# Designing a minibinder against RsfS

The target is the ribosomal silencing factor RsfS from Clostridiaceae.

Target sequence: MIGETKNMAIEIGKIADAKKGQDIVILDIRQISSFADYFVIASGTSTRHVKAIADEIEDQMKDKGFELNHKEGYDSGTWILMDYNTVIVHIFIEEQRSFYSIERVWRDATQLGIDI

Starting binder sequence: MSEEEKIREEKMKKFMEVMEKAKKKLEETGGDGPFEIMVEAFEELLKADISMKEILELSNELMKDPEKKEELIGVVSSLFLFVLLVEALLKKNQ

This is the structural model for those sequences.
């Protein structure tokens, strides 16, 4: 079971990589999450690219016998979530730089004296 | 009902409110600025005295309800990921 879900996450990552997805990360969240075992994270350079990555993942995983439980954000293509129950895929458009936004939040939280 | 239980219920109510707001906003903007939406949600929860640790715990508790999971898994998993990224950034700056 655990080996199977890890292999699924790795396979999804490989599909995203073959579609030229960028900044691909597989996070093992089993120790801190009750709702999923792995996050697979990738970025695309445009909404069209993000949709193409999602399409390829869905097509290839379906051929391997894995059906999506839930998909969100496909129409816009700026953020697509693909829920495979134990593995959750996040595909972002590259323009949304997480580093810059996270650093701003840290500065604001420290100034307000909020415990994080 | 104990004071601690009452506080926890209020935090879960606030957490659900923020998650529903983020979902609506993401749908209305066509997904433009998903990290900005997570930043806003994160800041709102912190201002409500809900810590990063509590965000993860509330996420786990809320996702045990199958109907809420179906409704909110997208925004909850996104915020969960955002918190993990913030924690990683904070470790790097120590």
């Amino acid at each position: 079971m655990i080996g199977e879900t890890k292999n699924m996450a790795i396979e999804i990552g490989k599909i995203a990589d073959a579609k030229k997805g960028q900044d691909i990360v597989i996070l093992d969240i089993r120790q801190i999450s009750s709702f999923a075992d792995y996050f697979v994270i990738a970025s695309g350079t445009s909404t069209r690219h993000v949709k193409a990555i999602a399409d390829e993942i869905e097509d290839q995983m379906k051929d391997k016998g894995f059906e999506l439980n839930h998909k969100e954000g496909y129409d816009s293509g700026t953020w697509i979530l693909m829920d495979y129950n134990t593995v959750i895929v996040h595909i972002f458009i590259e323009e949304q730089r997480s580093f810059y936004s996270i650093e701003r939040v840290w500065r604001d939280a420290t100034q307000l004296g909020i415990d994080i | 009902m104990s004071e601690e239980e009452k506080i926890r219920e209020e935090k879960m109510k606030k957490f659900m409110e923020v998650m529903e707001k983020a979902k609506k906003k993401l749908e209305e903007t066509g997904g433009d600025g998903p990290f900005e939406i997570m930043v806003e949600a994160f800041e709102e929860l912190l201002k409500a005295d809900i810590s990063m640790k509590e965000i993860l715990e509330l996420s786990n508790e809320l996702m045990k309800d199958p109907e809420k999971k179906e409704e909110l898994i997208g925004v909850v998993s996104s915020l969960f990921l955002f918190v993990l990224l913030v924690e990683a950034l904070l470790k790097k700056n120590q």

All structures and outcomes here are computed rather than measured, with the effect of each substitution inferred from how a model rates the predicted interface.

## Binder helices 2, 3 and 4

What happens with F35->W and F42->L in binder helix 2? Binder F35 rests against target F92 and S98, and F42 against target V105.

Prediction: The pair is tolerated. Both new side chains keep the same partners, suggesting some freedom in hydrophobic size here. The starting binder remains the parent sequence, the best so far, on which the next design is built.

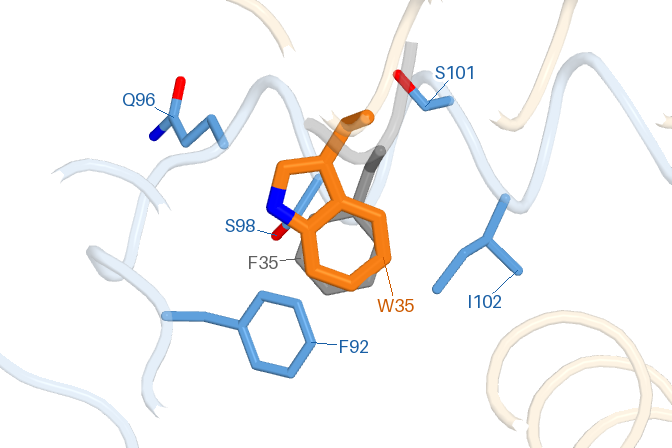
Binder F35->W near target F92 and S98, with the old side chain gray, the new one orange and target residues blue. Here and below, any dashes link polar atoms that lie close in one sampled model; the text counts only contacts that most of the models share.

How do S77->T and F80->V in helix 4 fare? Binder S77 touches target F39 and I88 and hydrogen-bonds to H90, while F80 lies against target I32, S33, F35 and F39.

Prediction: They are expected to reduce affinity and are dropped. T77 touches target F35 and I88 but lacks the hydrogen bond, and V80 reaches only target F39. Either the lost bond or the thinner coverage of the target loop could be responsible.

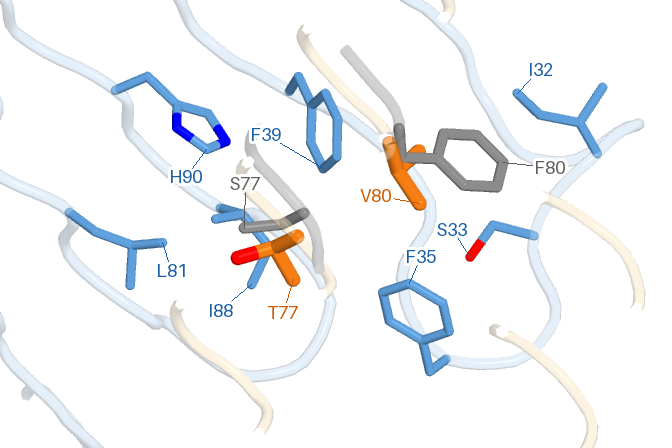
Binder S77->T and F80->V with target I32, F35, F39, I88 and H90.

What follows from two phenylalanines, L46->F and L85->F? Binder L46 contacts target I114, and L85 only grazes target I102.

Prediction: Expected affinity is essentially unchanged, so the parent sequence stays. F46 adds target L112 to its partners, apparently to little effect, and F85 finds no lasting contact.

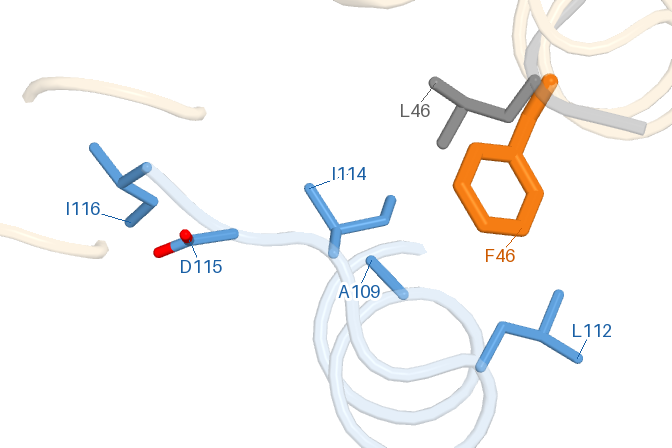
Binder L46->F beside target L112, I114 and I116.

What do N60->Y and G74->V do? Binder N60, in helix 3, sits against target S33 and S34 and hydrogen-bonds with the I32 backbone and with S34. Binder G74 just brushes target E72, W79 and L81.

Prediction: This design is predicted to be severely damaging and is set aside. The binder cannot be placed reliably, so no new contacts can be read. Losing the asparagine's hydrogen bonds is a plausible cause, though the branched valine may also contribute.

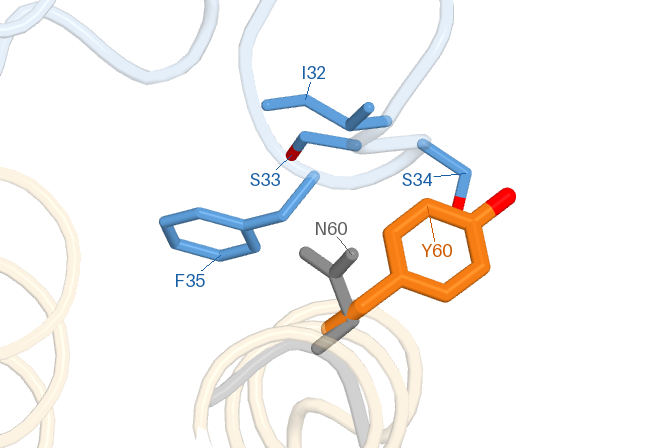
Binder N60->Y at the target loop of I32, S33, S34 and F35.

## Around target E72 and W79

How does the binder respond to F35->M and S78->K? Its F35 touches target F92 and S98, and its S78 leans on and hydrogen-bonds to target W79.

Prediction: The pair is expected to enhance affinity greatly, and both substitutions enter the parent sequence. K78 forms a salt bridge with target E72, hydrogen-bonds to the W79 backbone and lies along W79 and L81. M35 meets target W79, S98 and I102. Lysine seems well suited because its long carbon chain covers hydrophobic surface while its charged tip reaches an acid, but the gain belongs to the pair.

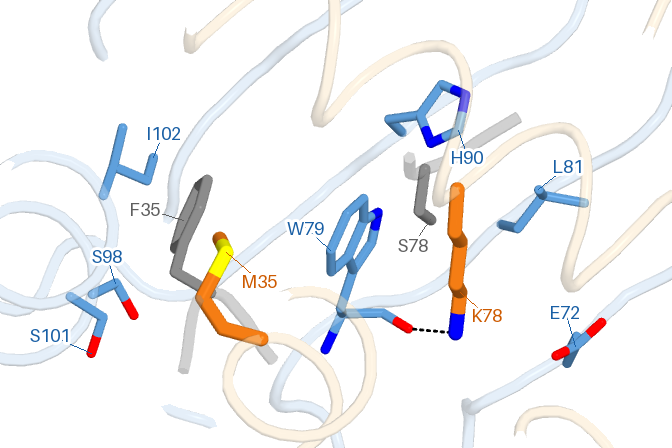
Binder F35->M and S78->K with target E72, W79, L81, S98 and I102.

What comes of G74->Y with L85->M? Binder G74 scarcely reaches target H70, E72 and L81, while L85 now rests on target I102.

Prediction: Both are tolerated, and neither is kept. Y74 lies against all three target neighbors and M85 retains I102, so added contact need not improve a design. The room for tyrosine hints that N60->Y was the greater problem earlier, although valine has a different shape.

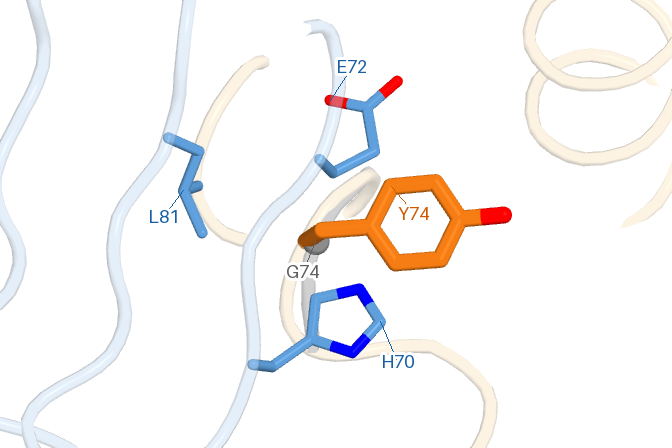
Binder G74->Y facing target H70, E72 and L81.

## The target's helical surface at I102 and V105

What is the effect of F82->L and L89->E? Binder F82 contacts target V105, and L89 contacts target F99 and I102.

Prediction: The combination is predicted to be advantageous and joins the parent sequence. L82 has no stable target partner and E89 keeps only I102. Elsewhere, binder M35, E43 and V86 gain contacts with target F92, D108 and V105, respectively. A smaller residue at 82 may let the helices settle differently, but E89 forms no salt bridge and the contacts do not clearly explain the gain.

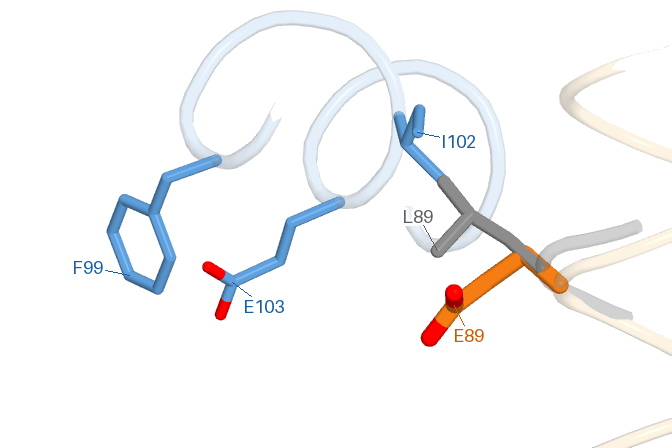
Binder L89->E near target F99, I102 and E103.

Where do M35->L and V39->K lead? Binder M35 now touches target W79, F92, Q96 and S101, with a backbone hydrogen bond to Q96. Binder V39 sits on target V105.

Prediction: Little change in affinity is expected, and the parent sequence stands. L35 keeps only target Q96, and K39 still meets V105, presumably through its carbon chain. Methionine's wider contacts appear dispensable.

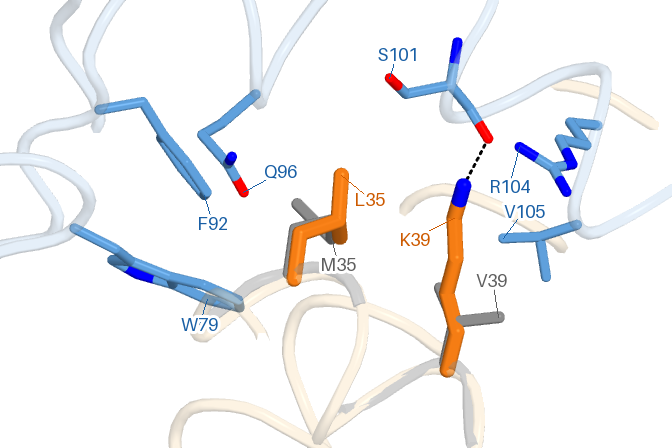
Binder M35->L and V39->K with target W79, F92, Q96 and V105.

## The target loop at I32 to F35 and the nearby strands

What if helix 4 carries F80->A and L85->S? Binder F80 spans target I32, S33, F35 and F39, and L85 touches target I102.

Prediction: Reduced affinity is expected, so neither is retained. S85 still reaches target I102, but A80 touches only F39, and binder N60 loses its backbone hydrogen bond to target S34. As with valine, a small residue at 80 probably leaves the loop poorly supported.

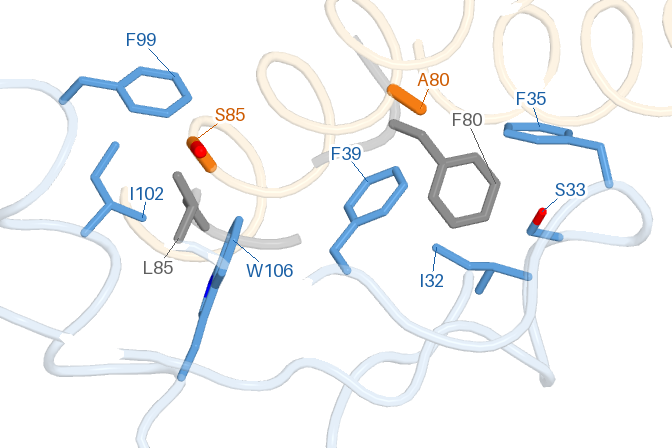
Binder F80->A and L85->S with target I32, F35, F39 and I102.

How does I73->Y combine with F80->V? Binder I73 lies against target F35 and I88, next to the loop patch that F80 covers.

Prediction: The pair is predicted to be highly damaging and is discarded. Y73 keeps its partners and hydrogen-bonds to target D83, but V80 loses target I32 and S33, and binder N60 again loses a backbone bond. The drop exceeds that of the earlier V80 design, so the bulky tyrosine may add a cost, though the parent sequence also differs.

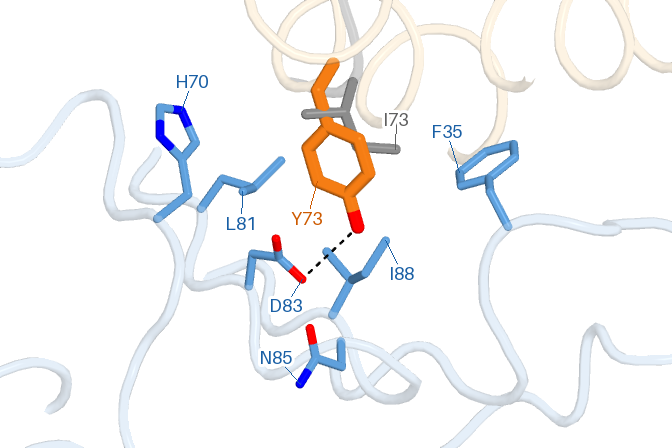
Binder I73->Y among target F35, H70, D83 and I88.

What happens when the lysine changes places, through K78->L and F80->K? Binder K78 pairs with target E72 and lies along W79 and L81, while F80 covers the target loop and F39.

Prediction: This is expected to reduce affinity sharply, leaving the parent sequence in place. The binder shifts, and L78 meets target W79, H90 and F92 as binder K23 takes over the salt bridge to E72. K80 keeps the ring's partners and hydrogen-bonds to the target I32 backbone. Placing a charge among hydrophobic residues is probably costly, and losing K78 may be too.

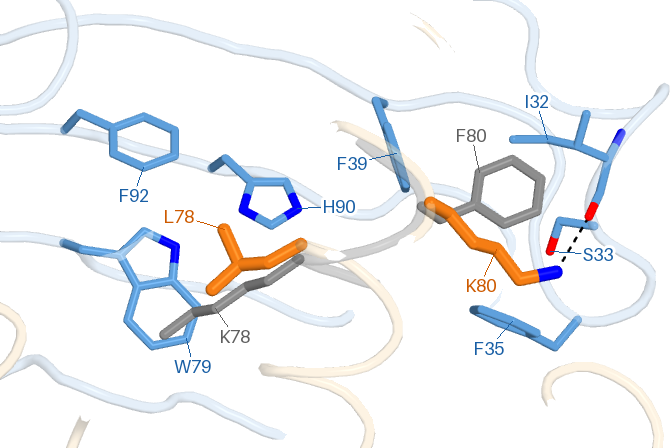
Binder K78->L and F80->K with target I32, F35, F39, W79 and F92.

## Along binder helix 4 and its neighbors

Do E36->V and V86->S alter the picture? Binder E36 has no regular target partner, and V86 touches target V105.

Prediction: The substitutions are tolerated but not adopted. V36 also stays clear of the target, and S86 only skims target I102. Binder E43 now contacts target V105 and L82 contacts W79, which may compensate.

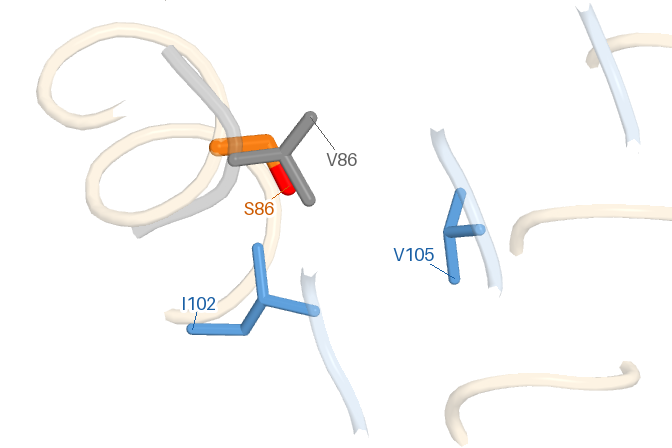
Binder V86->S near target I102 and V105.

What results from S77->L and L90->M? Binder S77 touches target I88, and L90 rests on target W106 and I116.

Prediction: A damaging effect is predicted, and the design is dropped. L77 reaches target F35, F39, L81 and I88, but binder I73 loses its contacts with F35 and I88, and M90 has no consistent partner. Leucine may crowd out its neighbor, or the loss at 90 may matter more.

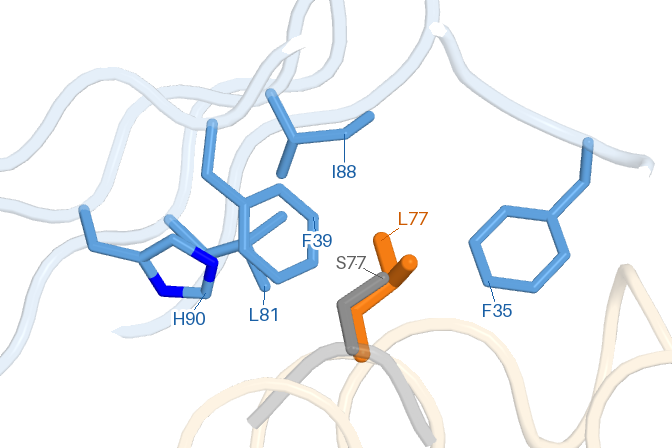
Binder S77->L among target F35, F39, L81, I88 and H90.

How do K69->I and F80->E behave? Binder K69 makes only glancing contact with target F35, whereas F80 lies against target I32, S33, F35 and F39.

Prediction: A large reduction in affinity is expected, and neither is carried forward. I69 makes no lasting contact, and E80 keeps only target F35 and F39. A carboxylate beside these aromatic rings probably gives up water without gaining a charged partner.

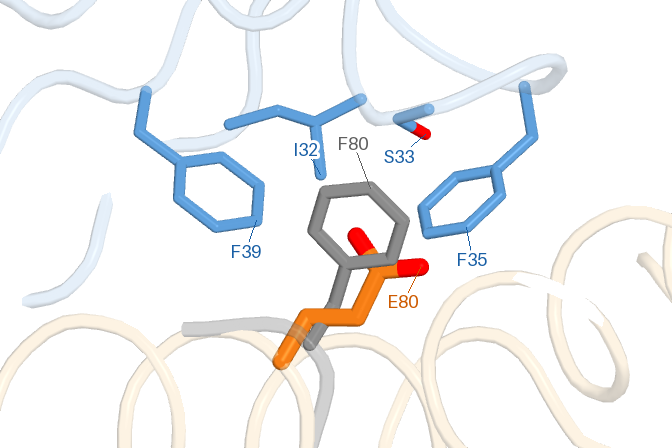
Binder F80->E with target I32, S33, F35 and F39.

## Binder helix 2 and the edges of the interface

What does the reversion M35->F do alongside K69->R? Binder M35 contacts target W79, F92, Q96 and S101, and K69 grazes target F35.

Prediction: The pair is predicted to be neutral, so the parent sequence holds. Binder F35 meets target W79, F92 and S98, while R69 forms a salt bridge with target D83 and hydrogen-bonds to the backbone of target F35 and N85. This suggests that S78->K supplied much of the earlier gain, unless arginine is masking a loss at 35.

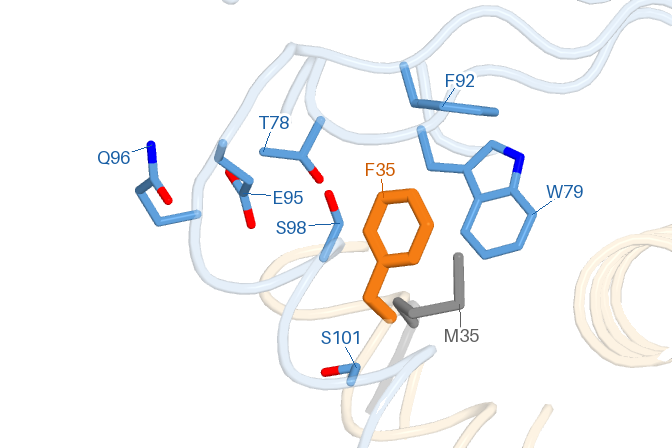
Binder M35->F near target W79, F92, Q96 and S98.

What about V39->S with E43->T? Binder V39 touches target V105, and E43 lies against the similarly charged target D108.

Prediction: Affinity is expected to stay about level, and neither is kept. S39 and T43 only brush target V105 and L112, respectively. Any relief of charge repulsion may be offset by lost packing, or both effects may be small.

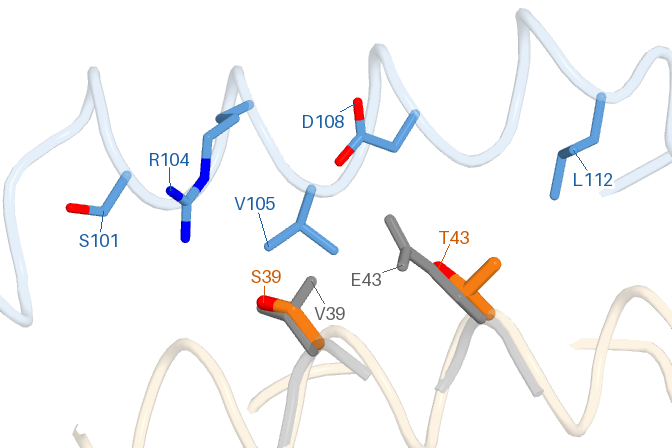
Binder V39->S and E43->T with target V105, D108 and L112.

How does the interface take M63->I and L90->Y? Binder M63 sits on target F35, and L90 on target W106 and I116.

Prediction: Together they are expected to reduce affinity and are set aside. Both new residues keep the same partners, so the contacts offer no clear explanation. Branched isoleucine or the larger tyrosine may simply fit less well.

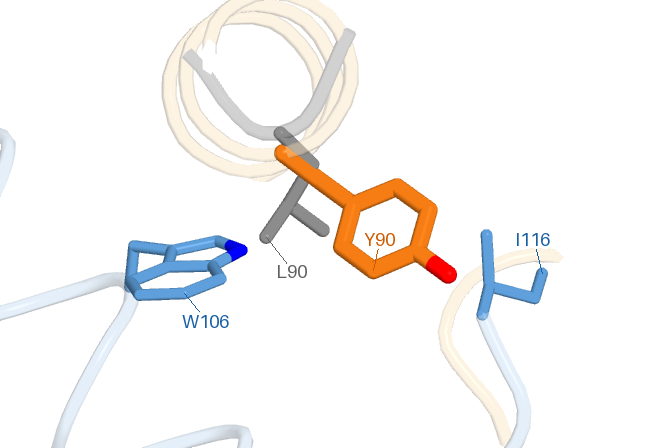
Binder L90->Y beside target W106 and I116.

What do two tyrosines, E36->Y and M38->Y, bring to helix 2? Binder E36 has no persistent target contact, and M38 touches target W79.

Prediction: They are predicted to be damaging, and the parent sequence is unchanged. Y36 finds no partner and Y38 keeps target W79. Binder P34 loses target T78 and W79, while binder D32 gains contacts with target G73 and S76. The ring at 38 may displace the start of the helix.

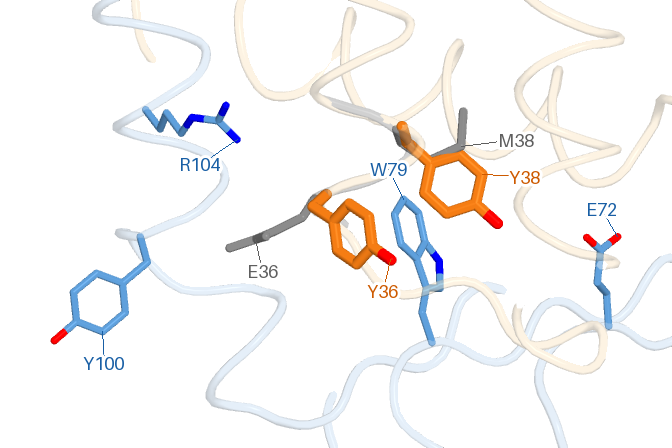
Binder E36->Y and M38->Y with target E72, W79, Y100 and R104.

## The whole interface

The best design carries F35->M, S78->K, F82->L and L89->E, which together are expected to enhance affinity greatly over the start.

Final binder sequence: MSEEEKIREEKMKKFMEVMEKAKKKLEETGGDGPMEIMVEAFEELLKADISMKEILELSNELMKDPEKKEELIGVVSKLFLLVLLVEAELKKNQ

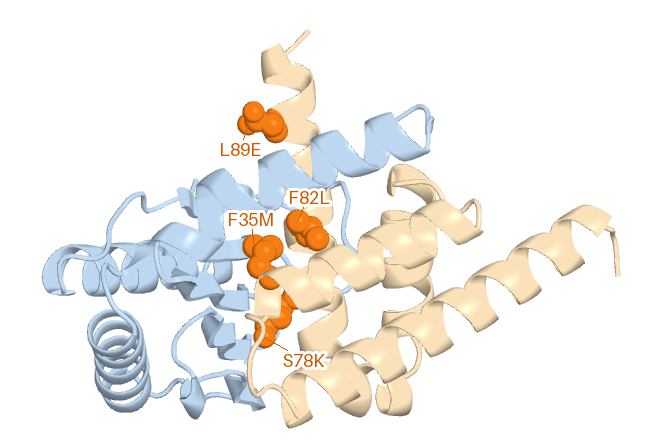
The final complex, with the target pale blue, the binder pale orange and side chains that differ from the start as orange spheres.

The predictions favor a hydrophobic face on binder helix 4, with F80 against target I32, F35 and F39, flanked by I73, L81 and L84. They also favor lysine at binder position 78, reaching across target W79 and L81 to E72, and a small serine at 77. In helix 3 they favor keeping N60, which hydrogen-bonds to the target loop, and M63 beside it. Binder P34 and M38 on target W79, and L90 on target W106 and I116, complete the preferred arrangement, while binder positions 35, 39, 42, 43 and 46 appear more permissive.

Because substitutions come in pairs, these assignments are inferences. The most consistent warning is against small or charged residues at binder position 80, since every design replacing that ring is predicted to lose affinity. The predictions also discourage, less firmly, extra bulk at binder positions 38, 60, 73, 77 and 90, even where it adds contacts.